# Recognition of RBBP6 by a helical minibinder

The surface that this minibinder covers on the E3 ubiquitin-protein ligase RBBP6 is built from loops, short strands and helices. A loop rich in proline and cysteine forms one part, and a helix displaying a lysine and a phenylalanine forms another. All binding outcomes here are judged from predicted structures, so neither is measured.

Target sequence: GPLGSEDDPIPDELLCLICKDIMTDAVVIPCCGNSYCDECIRTALLESDEHTCPTCHQNDVSPDALIANKFLRQAVNNFKNETGYTKRLRKQ

Starting binder, 85 residues: NNPLIAIAKIIAAYVADSEEEYKKLLNEVRSKSEEEALEFLREKFKEIEDEEDREEFIKALEYMAKNMKGEAKENAKKLLKLISQ

Modelled complex:
Amino acid sequence: GPLGSEDDPIPDELLCLICKDIMTDAVVIPCCGNSYCDECIRTALLESDEHTCPTCHQNDVSPDALIANKFLRQAVNNFKNETGYTKRLRKQ
Amino acid sequence: NNPLIAIAKIIAAYVADSEEEYKKLLNEVRSKSEEEALEFLREKFKEIEDEEDREEFIKALEYMAKNMKGEAKENAKKLLKLISQ
């Protein structure tokens, strides 16, 4: 059938820096203001002994400090609605 | 290197309605002196109309002031002082 998702590049601002796919439940980390999928950044912080931000390397960043990124969540929804994009099955 | 960029990114998560607005907010913070950027962000805080969002932003600043290091910590303290006035 008609496919709108394969050739619609995801804008860089909607990509999670961890999974490299469109953000799911986007959150902002307070140490540097970068955004990620909620689950991706929670996993990265909890797997680190010192709860280290994977981008700016600040320690002691609690998952409880993550903030919903309402702007990016809406932007992702708009992109999905306009292009039909579905997130790939990259998590194993 | 503007010490308020992390805070600007956090507040943009609440107030920006488009990628253009998001980038504009960050660029305004980058173009301002520290004092001007702090006042700009205080004004952006006032644009957060939802009480829960305001409380979450304040909690984020309090977390930064308590637990972060360097300029992120100092900037969070300064902004908390401004918005409490």
């Amino acid at each position: 059938g008609p496919l709108g998702s394969e050739d619609d590049p995801i804008p860089d601002e909607l990509l999670c820096l961890i999974c490299k796919d469109i953000m799911t439940d986007a959150v902002v980390i307070p140490c540097c203001g970068n955004s990620y999928c909620d689950e991706c950044i929670r996993t990265a912080l909890l797997e680190s002994d010192e709860h280290t931000c994977p981008t700016c390397h600040q320690n002691d960043v609690s998952p409880d400090a993550l903030i919903a990124n309402k702007f990016l969540r809406q932007a992702v929804n708009n992109f999905k609605n306009e292009t039909g994009y579905t997130k790939r099955l990259r998590k194993q | 290197n503007n010490p308020l960029i992390a805070i600007a990114k956090i507040i943009a998560a609440y107030v920006a309605d488009s990628e253009e607005e998001y980038k504009k907010l960050l660029n305004e913070v980058r173009s301002k002196s520290e004092e001007e950027a702090l006042e700009f962000l205080r004004e952006k805080f006032k644009e957060i109309e939802d009480e829960e969002d305001r409380e979450e932003f304040i909690k984020a600043l309090e977390y930064m002031a308590k637990n972060m290091k360097g300029e992120a910590k100092e900037n969070a303290k300064k902004l908390l002082k401004l918005i409490s006035q």

Binder helix 1 runs from target Cys32 to Phe71. Helix 2 lies near target Glu13, and helix 4 meets target Pro30, Ile67 and Lys70. Each round alters the parent, the best design so far, and is compared with it.

## 1. Y63W

With Y63W, the binder is predicted to bind much more tightly. Tyr63, in helix 4, packs against target Pro30 and Ala65 and hydrogen-bonds to the backbone of target Asp60. Tryptophan gives up that bond but keeps the packing and extends it to target Cys31 and Val61, while binder Asn67 gains a backbone hydrogen bond to target Gln58. The broader ring probably covers this nonpolar patch more completely. Trp63 is carried forward.

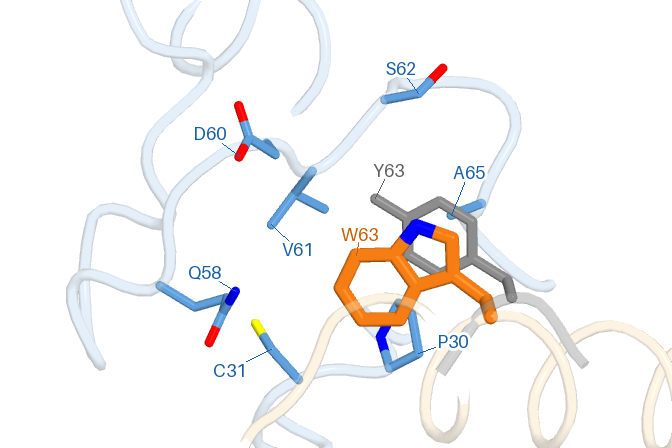
Y63W near target Pro30, Cys31, Val61 and Ala65, with the old side chain gray, the new one orange and target residues blue. Only one of the repeated predictions is pictured each time, with dashes for its possible hydrogen bonds; the discussion ignores those that don't recur across predictions.

## 2. K9L

Predicted binding is essentially unchanged by K9L. Lysine and leucine at this helix 1 position both rest against target Gly33, suggesting that either aliphatic chain can supply the contact. The parent keeps Lys9.

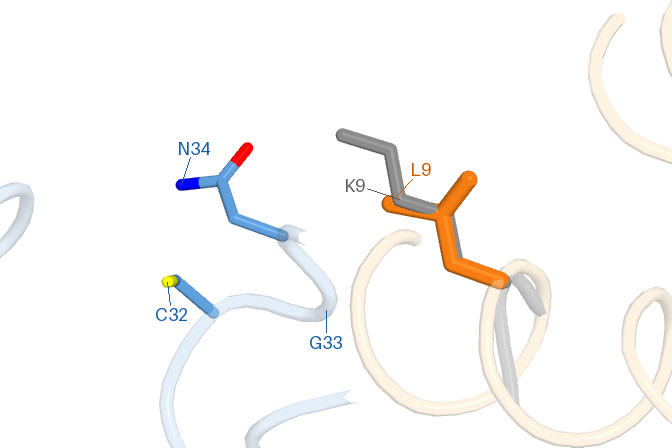
K9L beside target Cys32, Gly33 and Asn34.

## 3. A13Y

A13Y is predicted to impair binding severely. Binder Ala13, in helix 1, lies against target Asn69 and makes a backbone-to-backbone hydrogen bond with Phe71. Tyrosine touches target Asn69, Phe71 and Leu72, but that bond disappears. Binder Tyr14 also leaves target Ile67, as binder Met64 settles on Pro30. The ring may be too bulky for such a close approach, and it is not retained.

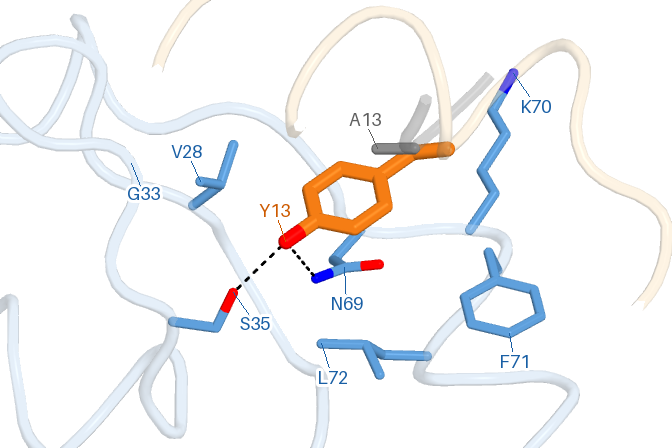
A13Y among target Val28, Asn69, Lys70, Phe71 and Leu72.

## 4. A6E/D53N

Predicted binding is far weaker for A6E/D53N. In the parent, Ala6 of helix 1 packs against target Cys32, and Asp53 of helix 4 forms a salt bridge with target Lys70. The double mutant cannot be placed reliably on the target, so its contacts are unknown. Adding charge at a nonpolar contact and neutralizing an ion pair could each be costly, but this round cannot separate them. Both mutations are dropped.

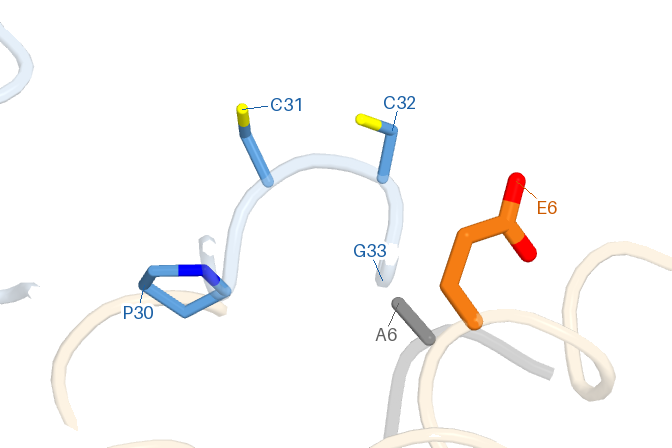
A6E beside target Pro30, Cys31, Cys32 and Gly33.

## 5. A13D

The A13D variant is predicted to bind more weakly. Aspartate keeps alanine's contact with target Asn69, packs against Lys70 and Phe71, and hydrogen-bonds to the backbone of both. Elsewhere, binder Ala6 loses target Cys32. The new bonds may not repay the cost of stripping water from a carboxylate. Ala13 stays in the parent.

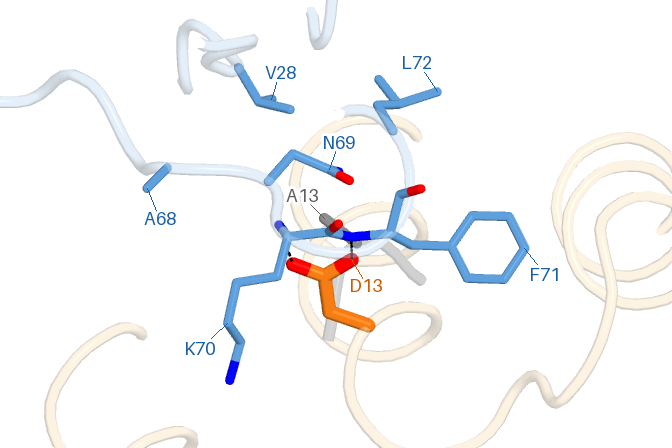
A13D near target Asn69, Lys70 and Phe71.

## 6. D53L

With D53L, predicted binding is greatly reduced. The salt bridge to target Lys70 is lost, and leucine finds no lasting contact in its place. Because this mutation stands alone, it points to the value of an acidic group facing the lysine. The parent retains Asp53.

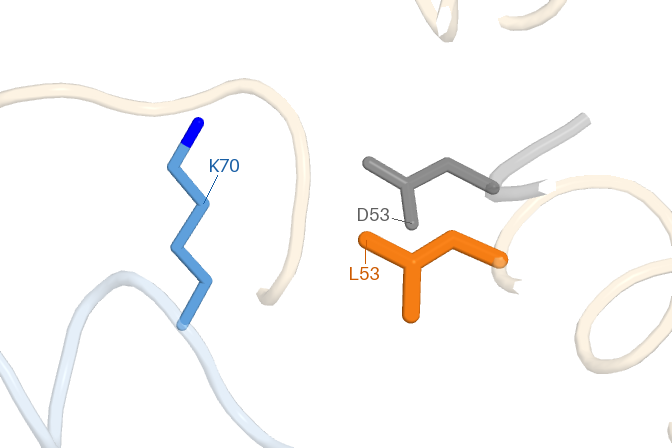
D53L opposite target Lys70.

## 7. A6F

A6F makes predicted binding much weaker. Phenylalanine touches target Cys32, just as alanine does, and binder Met64 gains contact with target Pro30. These contacts do not explain the loss, although a large ring could crowd helix 1 against the cysteine loop. The mutation is discarded.

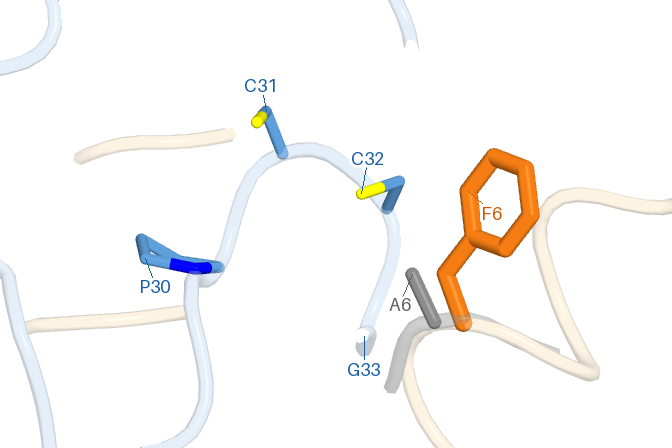
A6F against the target loop around Cys31 and Cys32.

## 8. W63V

The binder is predicted to bind far more weakly after W63V. Of tryptophan's target partners, valine keeps Ala65 but loses Pro30, Cys31 and Val61. The hydrogen bond from binder Asn67 to target Gln58 also goes, while binder Met64 picks up Pro30. Taken with round 1, this suggests that the patch needs a broad side chain and that hydrophobicity alone is insufficient. Trp63 remains.

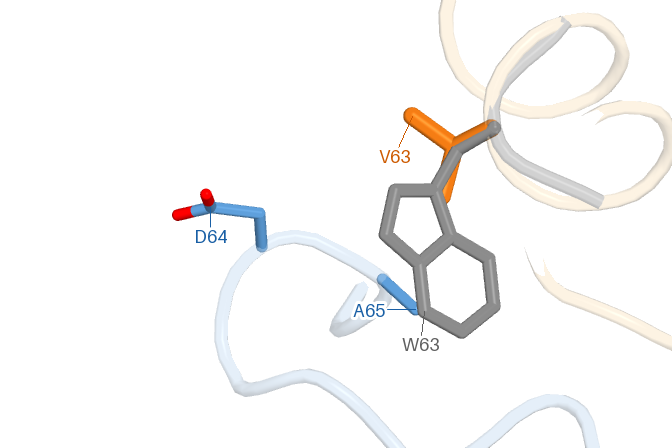
W63V near target Asp64 and Ala65, with the old binder superimposed on the new pose.

## 9. A13I

Predicted binding is improved by A13I. Isoleucine gives up alanine's backbone bond to target Phe71, keeps Asn69, and reaches Val28 and Lys70. Binder Tyr14 shifts from target Ile67 to Lys70, and binder Lys23 forms a salt bridge with target Glu13. A compact, branched hydrocarbon seems to fill the space beside Val28 without tyrosine's bulk or aspartate's charge. Ile13 joins the parent.

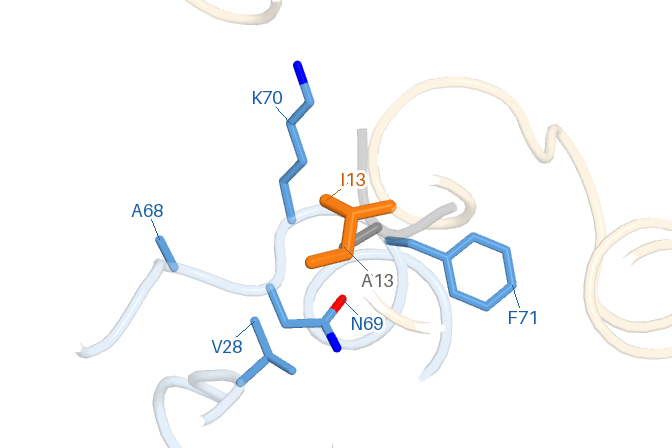
A13I beside target Val28, Asn69 and Lys70.

## 10. D17K

D17K is predicted to improve binding. Both aspartate and lysine, in the loop after helix 1, only graze target Phe71, and binder Ile13 loses its contact with target Lys70. The contacts offer no explanation for the gain, though a longer-range effect of the charge reversal is possible. Lys17 is carried forward.

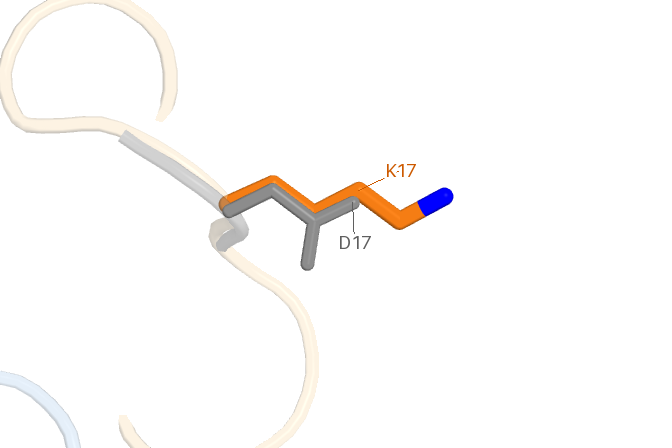
D17K, with no target residue near enough to be drawn.

## 11. I13L

Predicted binding is sharply reduced by I13L. Leucine meets the same target residues as isoleucine, Val28 and Asn69, so the choice of partners cannot account for the difference. The isomers branch at different carbons, and the site plausibly suits isoleucine's branch next to the backbone. The parent keeps Ile13.

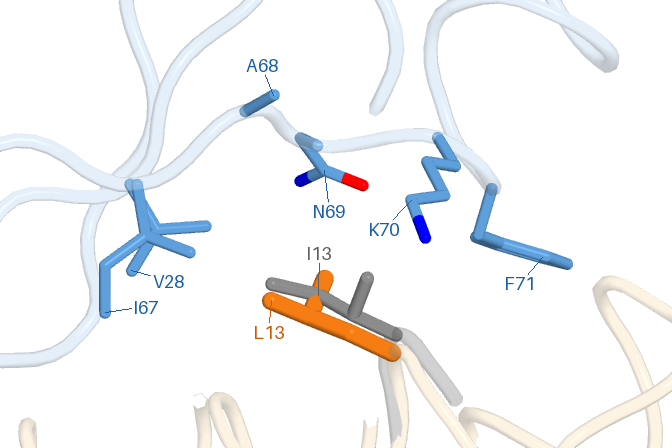
I13L near target Val28 and Asn69.

## 12. I13A

The reversion I13A is predicted to impair binding. Alanine restores backbone hydrogen bonds to target Lys70 and Phe71, and binder Ile10 and Tyr14 regain target Ile67, but the contact with target Val28 is lost. As in round 9, isoleucine's fit appears to be worth more than those interactions, and it stays.

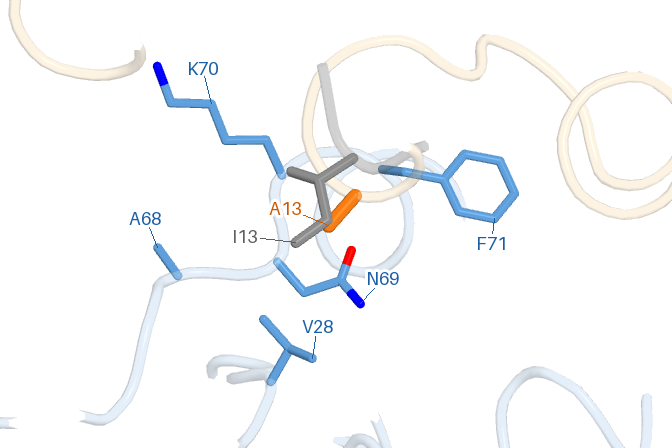
I13A beside target Val28, Asn69, Lys70 and Phe71.

## 13. E19L/M64R

Predicted binding is stronger with E19L/M64R. Glu19, in binder helix 2, sits against the like charge of target Glu13, whereas leucine packs with target Pro11, Leu14 and Phe71. In helix 4, Met64 only brushes target Pro30, whereas arginine hydrogen-bonds to the backbone of Pro30 and Cys31. Binder Tyr22 also gains contact with target Glu13, and binder Met68 with target Gln58.

Both changes make chemical sense: one trades likely repulsion for nonpolar packing, and the other offers donors to backbone carbonyls. Neither is tested alone, so the credit belongs to the pair, which enters the parent.

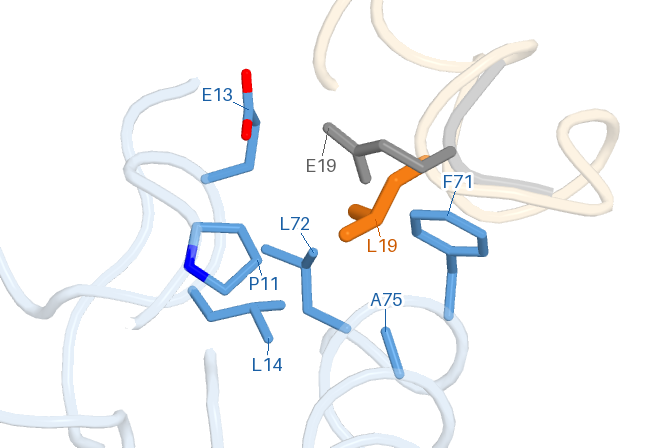
E19L among target Pro11, Glu13, Leu14 and Phe71.

## 14. K77E

K77E leaves predicted binding about the same. Neither residue at this helix 5 position makes sustained contact with the target, which probably explains the tolerance of a charge reversal. Lys77 is kept.

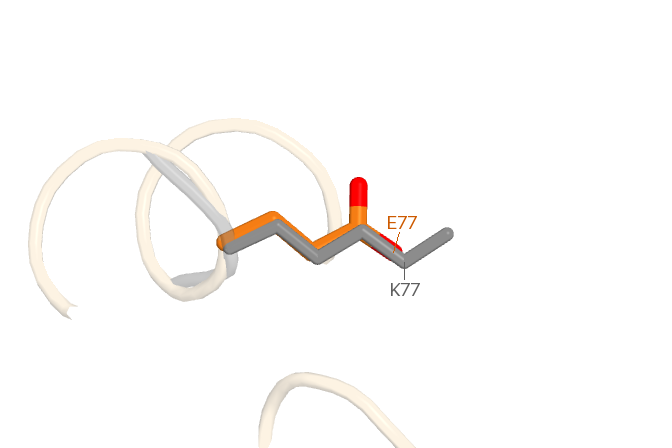
K77E, with no target residue within drawing range.

## 15. D53E

With D53E, predicted binding is effectively unchanged. The longer glutamate makes only marginal contact with target Lys70, in place of aspartate's salt bridge. Set beside D53L, this suggests that negative charge near the lysine matters more than an exact pairing. The parent keeps Asp53.

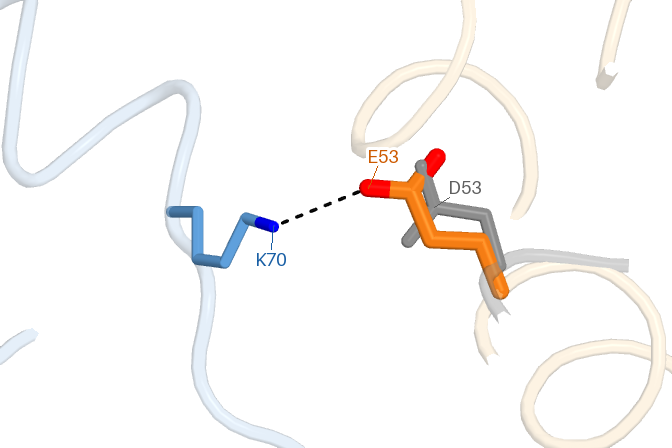
D53E facing target Lys70.

## 16. S18M

The S18M variant is predicted to bind about as tightly as the parent. Serine, in the loop before helix 2, scarcely reaches target Phe71, and methionine does no more. The added nonpolar surface apparently finds little to cover, and Ser18 stays.

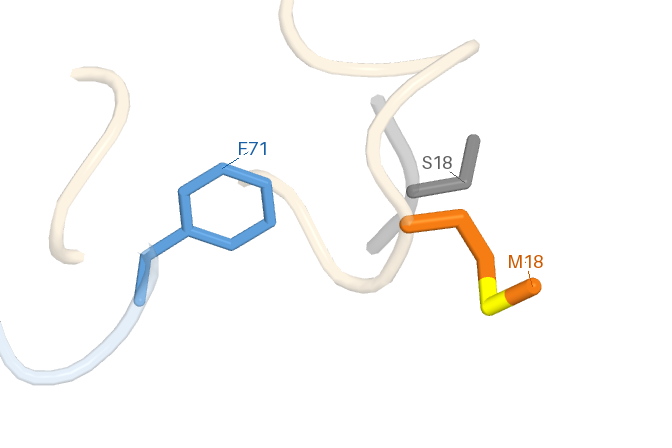
S18M near target Phe71.

## The resulting design

The best design is the one from round 13, carrying A13I/D17K/E19L/Y63W/M64R. Its interface is modelled with confidence, and it is predicted to bind much more tightly than the starting binder.

Final binder: NNPLIAIAKIIAIYVAKSLEEYKKLLNEVRSKSEEEALEFLREKFKEIEDEEDREEFIKALEWRAKNMKGEAKENAKKLLKLISQ

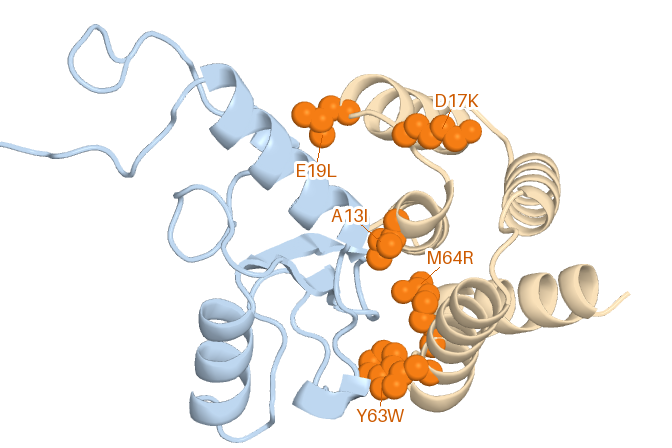
The final complex, with the target pale blue, the binder pale orange and side chains that differ from the start as orange spheres.

## What RBBP6 asks of a binder

The predictions favor a broad aromatic side chain at binder position 63, with tryptophan spanning target Pro30, Cys31, Val61 and Ala65. They favor isoleucine at binder position 13, against target Val28 and Asn69, and an acidic residue at 53, facing target Lys70. Alanine is preferred to phenylalanine at binder position 6, beside target Cys32.

Binder Leu19 and Arg64 are favored together, the first on the nonpolar patch of target Pro11, Leu14 and Phe71, the second bonding to the backbone of Pro30 and Cys31. Lysine is preferred to aspartate at binder position 17 for unclear reasons, while positions 9, 18 and 77 tolerate the substitutions tried.

The predictions argue against a small side chain at binder position 63, a large ring at 6 and a nonpolar replacement at 53. Position 13 is especially selective: tyrosine and aspartate are disfavored, and even leucine, with isoleucine's composition and contacts, is a poor substitute.